Side-chain fit in a minibinder for a Gp5/Vgr OB-fold protein

The target is a Gp5/type VI secretion system Vgr OB-fold domain-containing protein from Enterobacterales, possibly a single domain of it: MNTLANIQEIARALRNMIRTGLVVETDLNAGRCRVQTGGMCTDWLQWLTHRAGRSRTWWAPSVGEQVLILAVGGELDTAFVLPGIYSGDNPAPSASADALHIRFPDGAVIEC

The starting design is an 80-residue minibinder: PSFLDALLKQLKEDPNTSPQVISIAESIIAEYEKEEDLDLMSAKEVVKVIGKIILEMIKRGASISDIWNFAMNLLKLVDN

Predicted starting complex, target first:
Amino acid sequence: MNTLANIQEIARALRNMIRTGLVVETDLNAGRCRVQTGGMCTDWLQWLTHRAGRSRTWWAPSVGEQVLILAVGGELDTAFVLPGIYSGDNPAPSASADALHIRFPDGAVIEC
Amino acid sequence: PSFLDALLKQLKEDPNTSPQVISIAESIIAEYEKEEDLDLMSAKEVVKVIGKIILEMIKRGASISDIWNFAMNLLKLVDN
């Protein structure tokens, strides 16, 4: 078992590896975005998607979207972006426990 | 038990953890155990192993929910 000091050191390192941030810029042709976190801004990062094989999905994060950043290599320039976390500016669009709900920027909704 | 042993136990106890996540974590931890005493690993080395597990999950196409579940179990473990 690691000591208490070692556990606190692990926790600190994990919090640096797993961060929240806000999307500030997108490059739709490259499929990348830049994220502001902790007073700094990342280089161009890939975002994770639901499917990324022969069958694949495209649903780009928006500027202003709150996201999670996984800096698994210890540097922000190799991090991955996990969209998205609701925020005050982009709150949950539904309170339904039973429906799939998709809201688009123009106000259109798909619900089932 | 080491931090990595505790993590594996935490993942197995969470019914939301997929078998793929457990398999990846077990394989990578076992690989490091061949050459390292898990109880003597530094915090930096532990975090490298955790990062390697996450990278392998991404490489094998783990769902966003699987990665989120793994991260949440990590945070539960360090908050206690």

The site on the target combines a helical stretch, including I10, A13, L14, R15 and M17, with a largely nonpolar surface of strands and loops, including I18, L48, L68, V72, F80 and L82. The binder meets it mainly with its third and fourth helices. All structures and changes in binding described here are computational predictions rather than observations. Each variant is made from, and compared with, the baseline, the best design up to that point.

G51->I, in the binder's third helix, is predicted to weaken binding. The glycine only grazes target M17 and V72, and with isoleucine no reliable complex emerges. The helix may lie too close to the target here to admit a branched side chain.

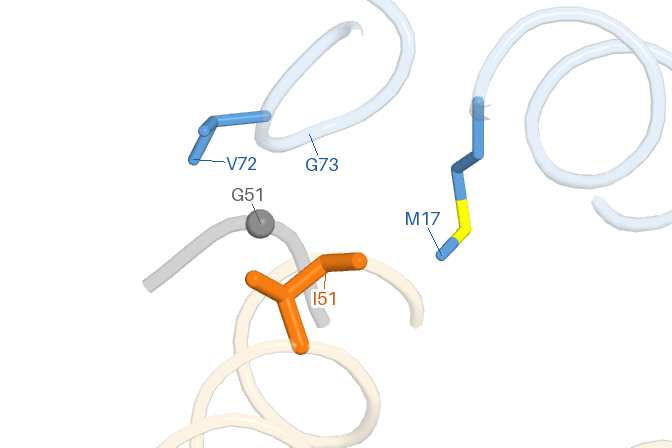
G51->I near target M17, V72 and G73, with the old side chain gray, the new one orange and target residues blue. Here and below, any dashes link polar atoms that lie close in one sampled model; only those that persist from model to model count as bonds in the text.

With A71->Q, in the fourth helix, computed binding goes down. The alanine lightly touches target I18, whereas the variant has no dependable placement. A longer, polar side chain probably fits poorly against this nonpolar neighbor.

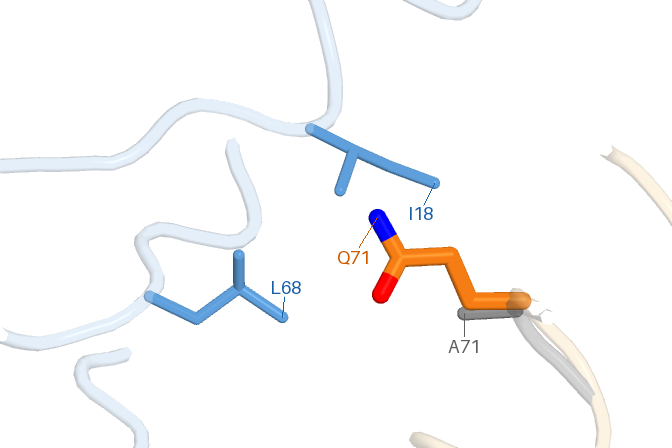
A71->Q near target I18 and L68, with the variant laid onto the earlier design's pose.

W68->L, also in the fourth helix, is predicted to impair binding. The tryptophan lies against target L68, L82 and I85, and with leucine the binding mode becomes uncertain. Leucine keeps the nonpolar character but may lack the reach this position needs.

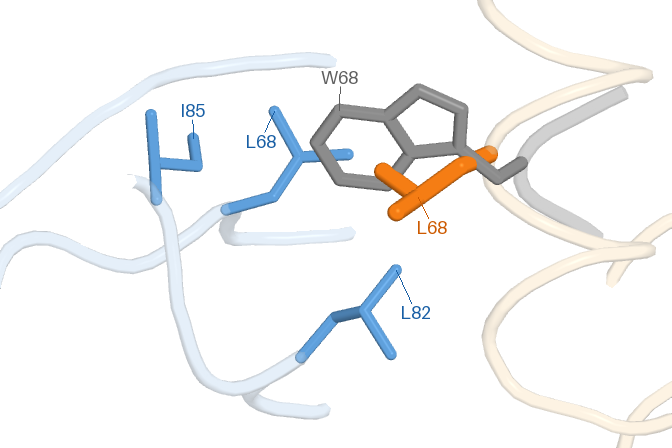
W68->L with target L68, L82 and I85.

V46->F and I67->W together are predicted to weaken binding. In the baseline, the valine of the third helix rests on target I10, and the isoleucine of the fourth brushes target L48 and L70. The variant does not dock convincingly. Either aromatic ring could cause crowding, but their effects cannot be separated.

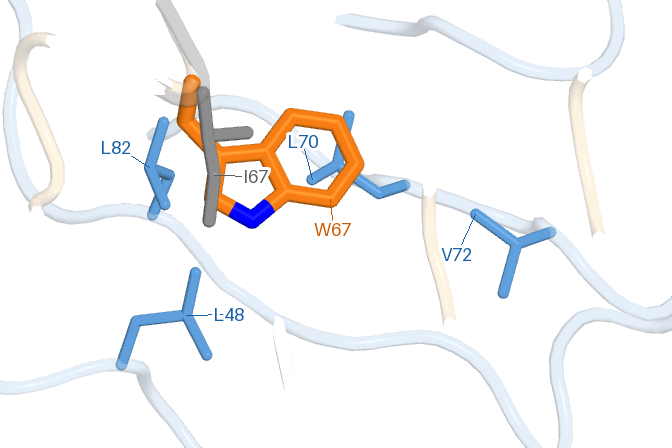
I67->W near target L48, L70, V72 and L82, with the variant laid onto the earlier design's pose.

Computed binding falls with A43->Y. This alanine, early in the third helix, sits against target E9 and I10 and makes a backbone hydrogen bond to target N6. Tyrosine leaves the complex poorly defined, perhaps because its ring prevents so close an approach.

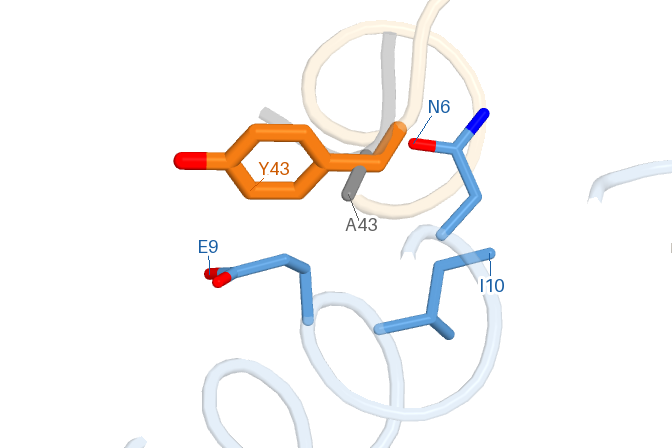
A43->Y with target N6, E9 and I10.

A71->W is predicted to impair binding. The alanine's light contact with target I18 gives way to an uncertain pose. Since both polar glutamine and aromatic tryptophan fare poorly here, size is the likelier obstacle, and the starting design remains the baseline.

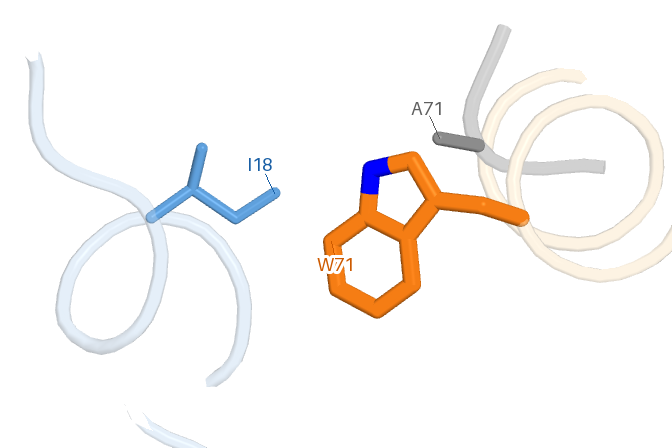
A71->W beside target I18.

L74->V, in the fourth helix, is predicted to strengthen binding greatly. The leucine hardly reaches target L14, while the smaller valine nestles against both L14 and I18. Elsewhere, binder F3 gains packing with target L14, binder I67 with target L48, and binder M72 with target L68. The shorter side chain apparently lets the whole binder seat more closely. This variant becomes the baseline.

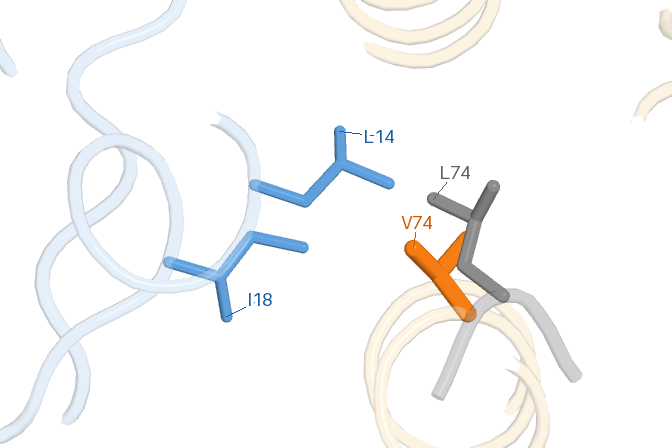
L74->V with target L14 and I18.

With A43->Y and D79->E, computed binding drops sharply. The baseline has the alanine against target N6, E9 and I10, and the aspartate of the fourth helix in a salt bridge with target R15. The variant finds no credible pose. Glutamate preserves the charge and tyrosine was already unfavorable alone, so tyrosine is the stronger suspect, though a cost from glutamate cannot be excluded.

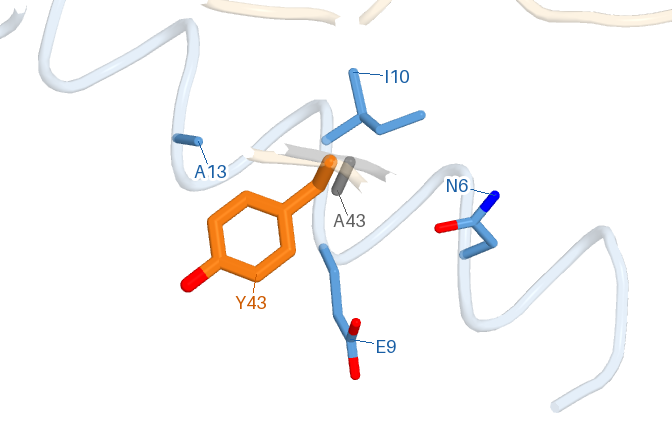
A43->Y with target N6, E9, I10 and A13.

V46->W is predicted to weaken binding severely. Valine fits against target I10, whereas tryptophan leaves the binder without a reliable position. As with the earlier variant carrying phenylalanine here, the result suggests too little room for a ring.

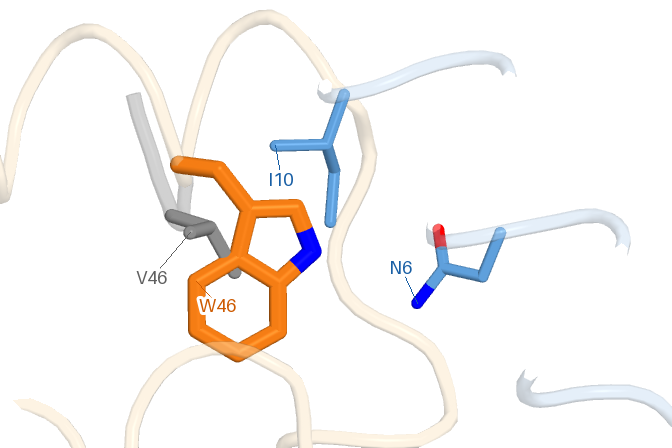
V46->W near target N6 and I10.

The pair V74->Y and L75->S is predicted to impair binding greatly. In the baseline, the valine contacts target L14 and I18, and the neighboring leucine also covers I18. No trustworthy complex forms after the edits. Tyrosine may overfill one position while serine leaves the other underfilled, and either could be responsible.

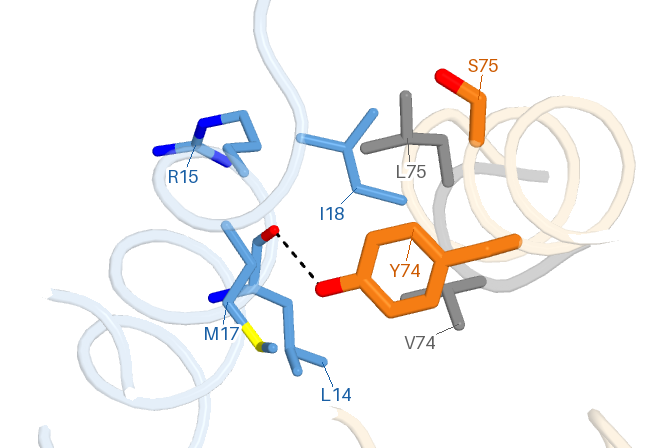
V74->Y and L75->S with target L14, R15, M17 and I18.

Computed binding goes down steeply with M72->L, in the fourth helix. The methionine lies on target L68, and with leucine the docking is uncertain. Although both are nonpolar, a flexible, unbranched chain may reach a surface that a branched one cannot.

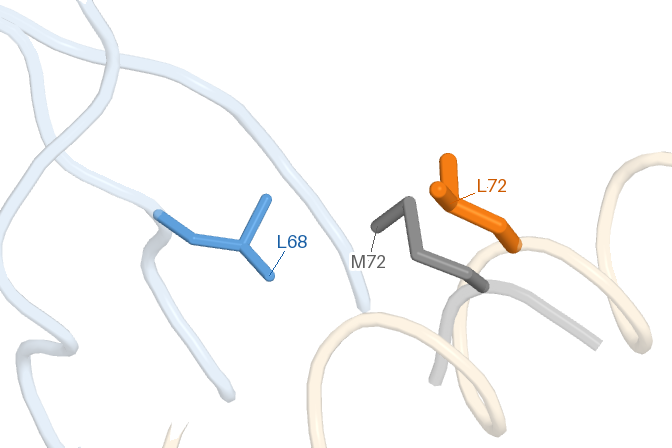
M72->L beside target L68.

D39->S with L55->Q is predicted to weaken binding. In a binder loop, the serine exchanges the aspartate's packing on target M1 for a hydrogen bond between backbones. In the third helix, the glutamine keeps the leucine's contact with target V72 but loses F80, and binder I58 loses target L48. Putting an amide on this nonpolar patch is a plausible cause, although neither edit is tested alone.

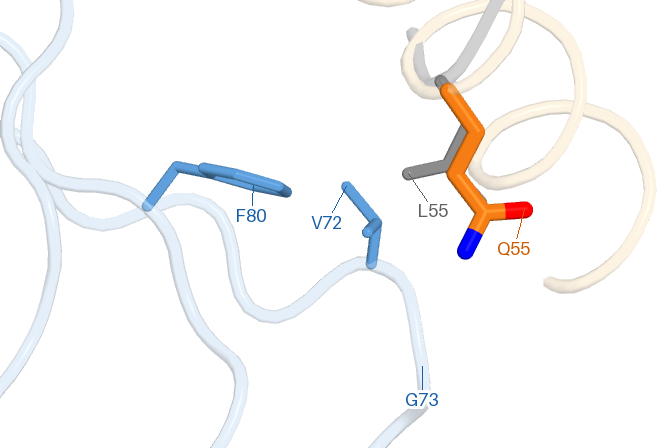
L55->Q with target V72, G73 and F80.

D39->E leaves computed binding essentially unchanged. Packing on target M1 is replaced by backbone-to-backbone hydrogen bonds with M1 and N2. Such bonds at a probably mobile chain end may be worth little, and the baseline keeps its aspartate.

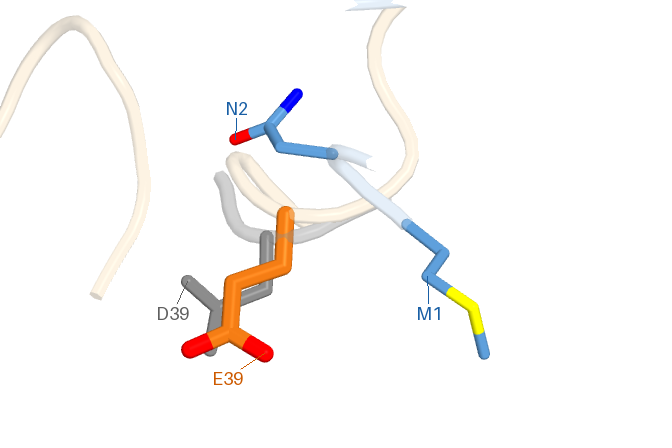
D39->E with target M1 and N2.

L75->R is predicted to improve binding. The leucine contacts target I18, while the arginine lies along both R15 and I18 and hydrogen-bonds to the backbone of I18. Its hydrocarbon stem can preserve packing as its tip reaches a polar partner, which seems to outweigh the nearby like charge of target R15. The edit is carried into the baseline.

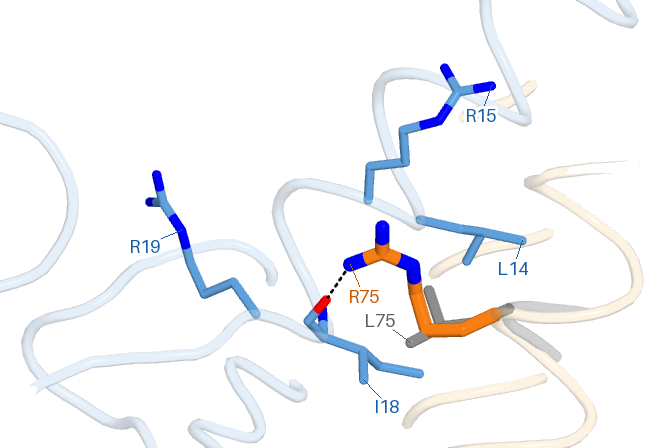
L75->R with target L14, R15, I18 and R19.

A43->R is predicted to weaken binding markedly. The arginine retains the alanine's contacts with target E9 and I10 and adds A13, but makes no salt bridge with E9. Binder D39 gains a backbone hydrogen bond with target N2, while binder I67 loses target L48. These contacts do not readily explain so large a drop, though the tyrosine variants also point to a need for a small residue.

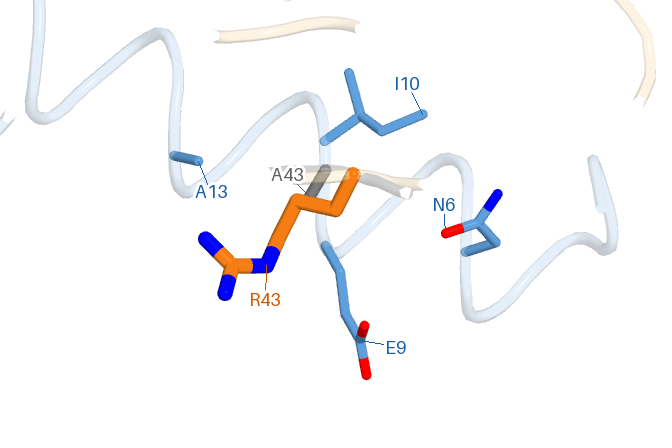
A43->R with target N6, E9, I10 and A13.

With V74->W and R75->L, computed binding falls a long way. The baseline's valine meets target L14 and I18, and its arginine meets R15 and I18, but the variant has no well-defined pose. Restoring leucine gives up the arginine's hydrogen bond, yet an earlier baseline docked with that leucine. The lost pose therefore points to the bulk of tryptophan.

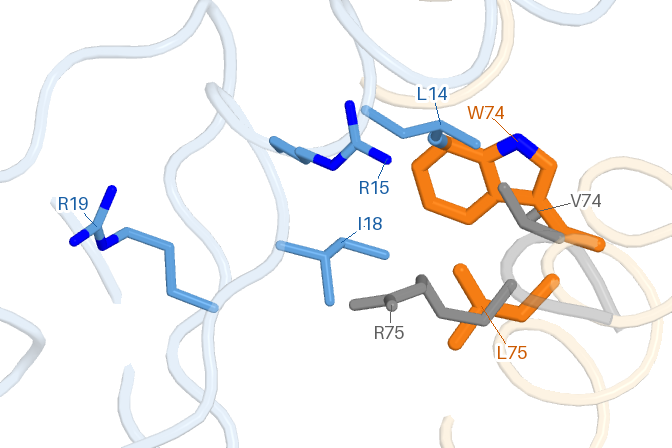
V74->W and R75->L with target L14, R15, I18 and R19.

I64->L and W68->R, both in the fourth helix, are predicted to strengthen binding. The leucine keeps the isoleucine's contacts with target L48, T49 and H50 and adds L82. The arginine gives up the tryptophan's contacts with target L68 and I85, keeps L82, and hydrogen-bonds to the backbone of target P83. Binder V78 loses its packing on target R15. Arginine may supply reach that leucine lacked at position 68, but the gain cannot be assigned to either edit alone. Both are kept.

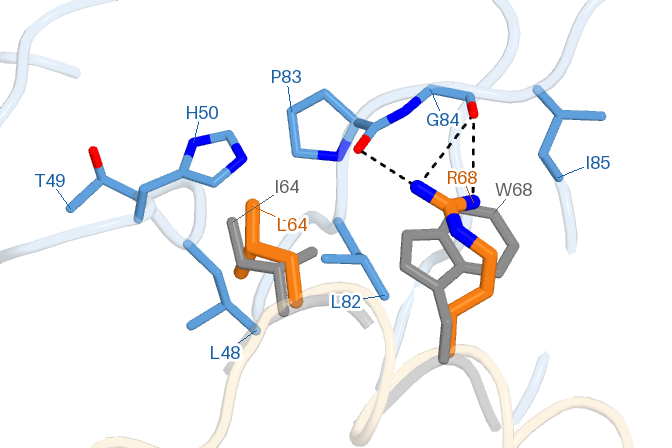
I64->L and W68->R with target L48, T49, H50, L82, P83, G84 and I85.

This variant is the best design overall. It carries I64->L, W68->R, L74->V and L75->R, has a confidently modelled interface, and is predicted to bind far better than the starting design: PSFLDALLKQLKEDPNTSPQVISIAESIIAEYEKEEDLDLMSAKEVVKVIGKIILEMIKRGASLSDIRNFAMNVRKLVDN

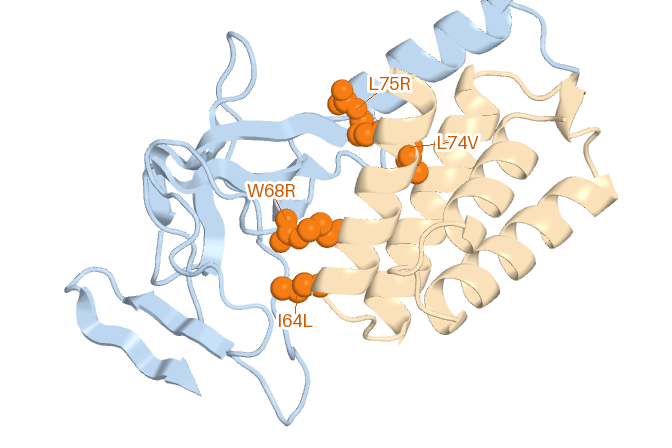
The whole final complex, with the target pale blue, the binder pale orange and side chains that differ from the start as orange spheres.

For this target, the predictions favor a closely seated, mostly nonpolar binder face. Binder F3, V46, V47, I50, V74 and V78 cover the target helix around I10 and L14. Binder I54, L55, I58, L64 and I67 cover the surface formed by target L48, V72, F80 and L82, and binder M72 reaches target L68. Compact side chains are preferred where the fit appears tight: alanine at binder positions 43 and 71, glycine at 51, and valine at 46 and especially 74.

The predictions also favor long side chains that both pack and hydrogen-bond to the target backbone, as arginine does at binder position 75 and, in combination with L64, at 68. They argue against bulky residues at the tight positions, leucine at 68 or 72, and probably a polar residue at 55, while extra backbone bonds from the loop around 39 offer no evident gain.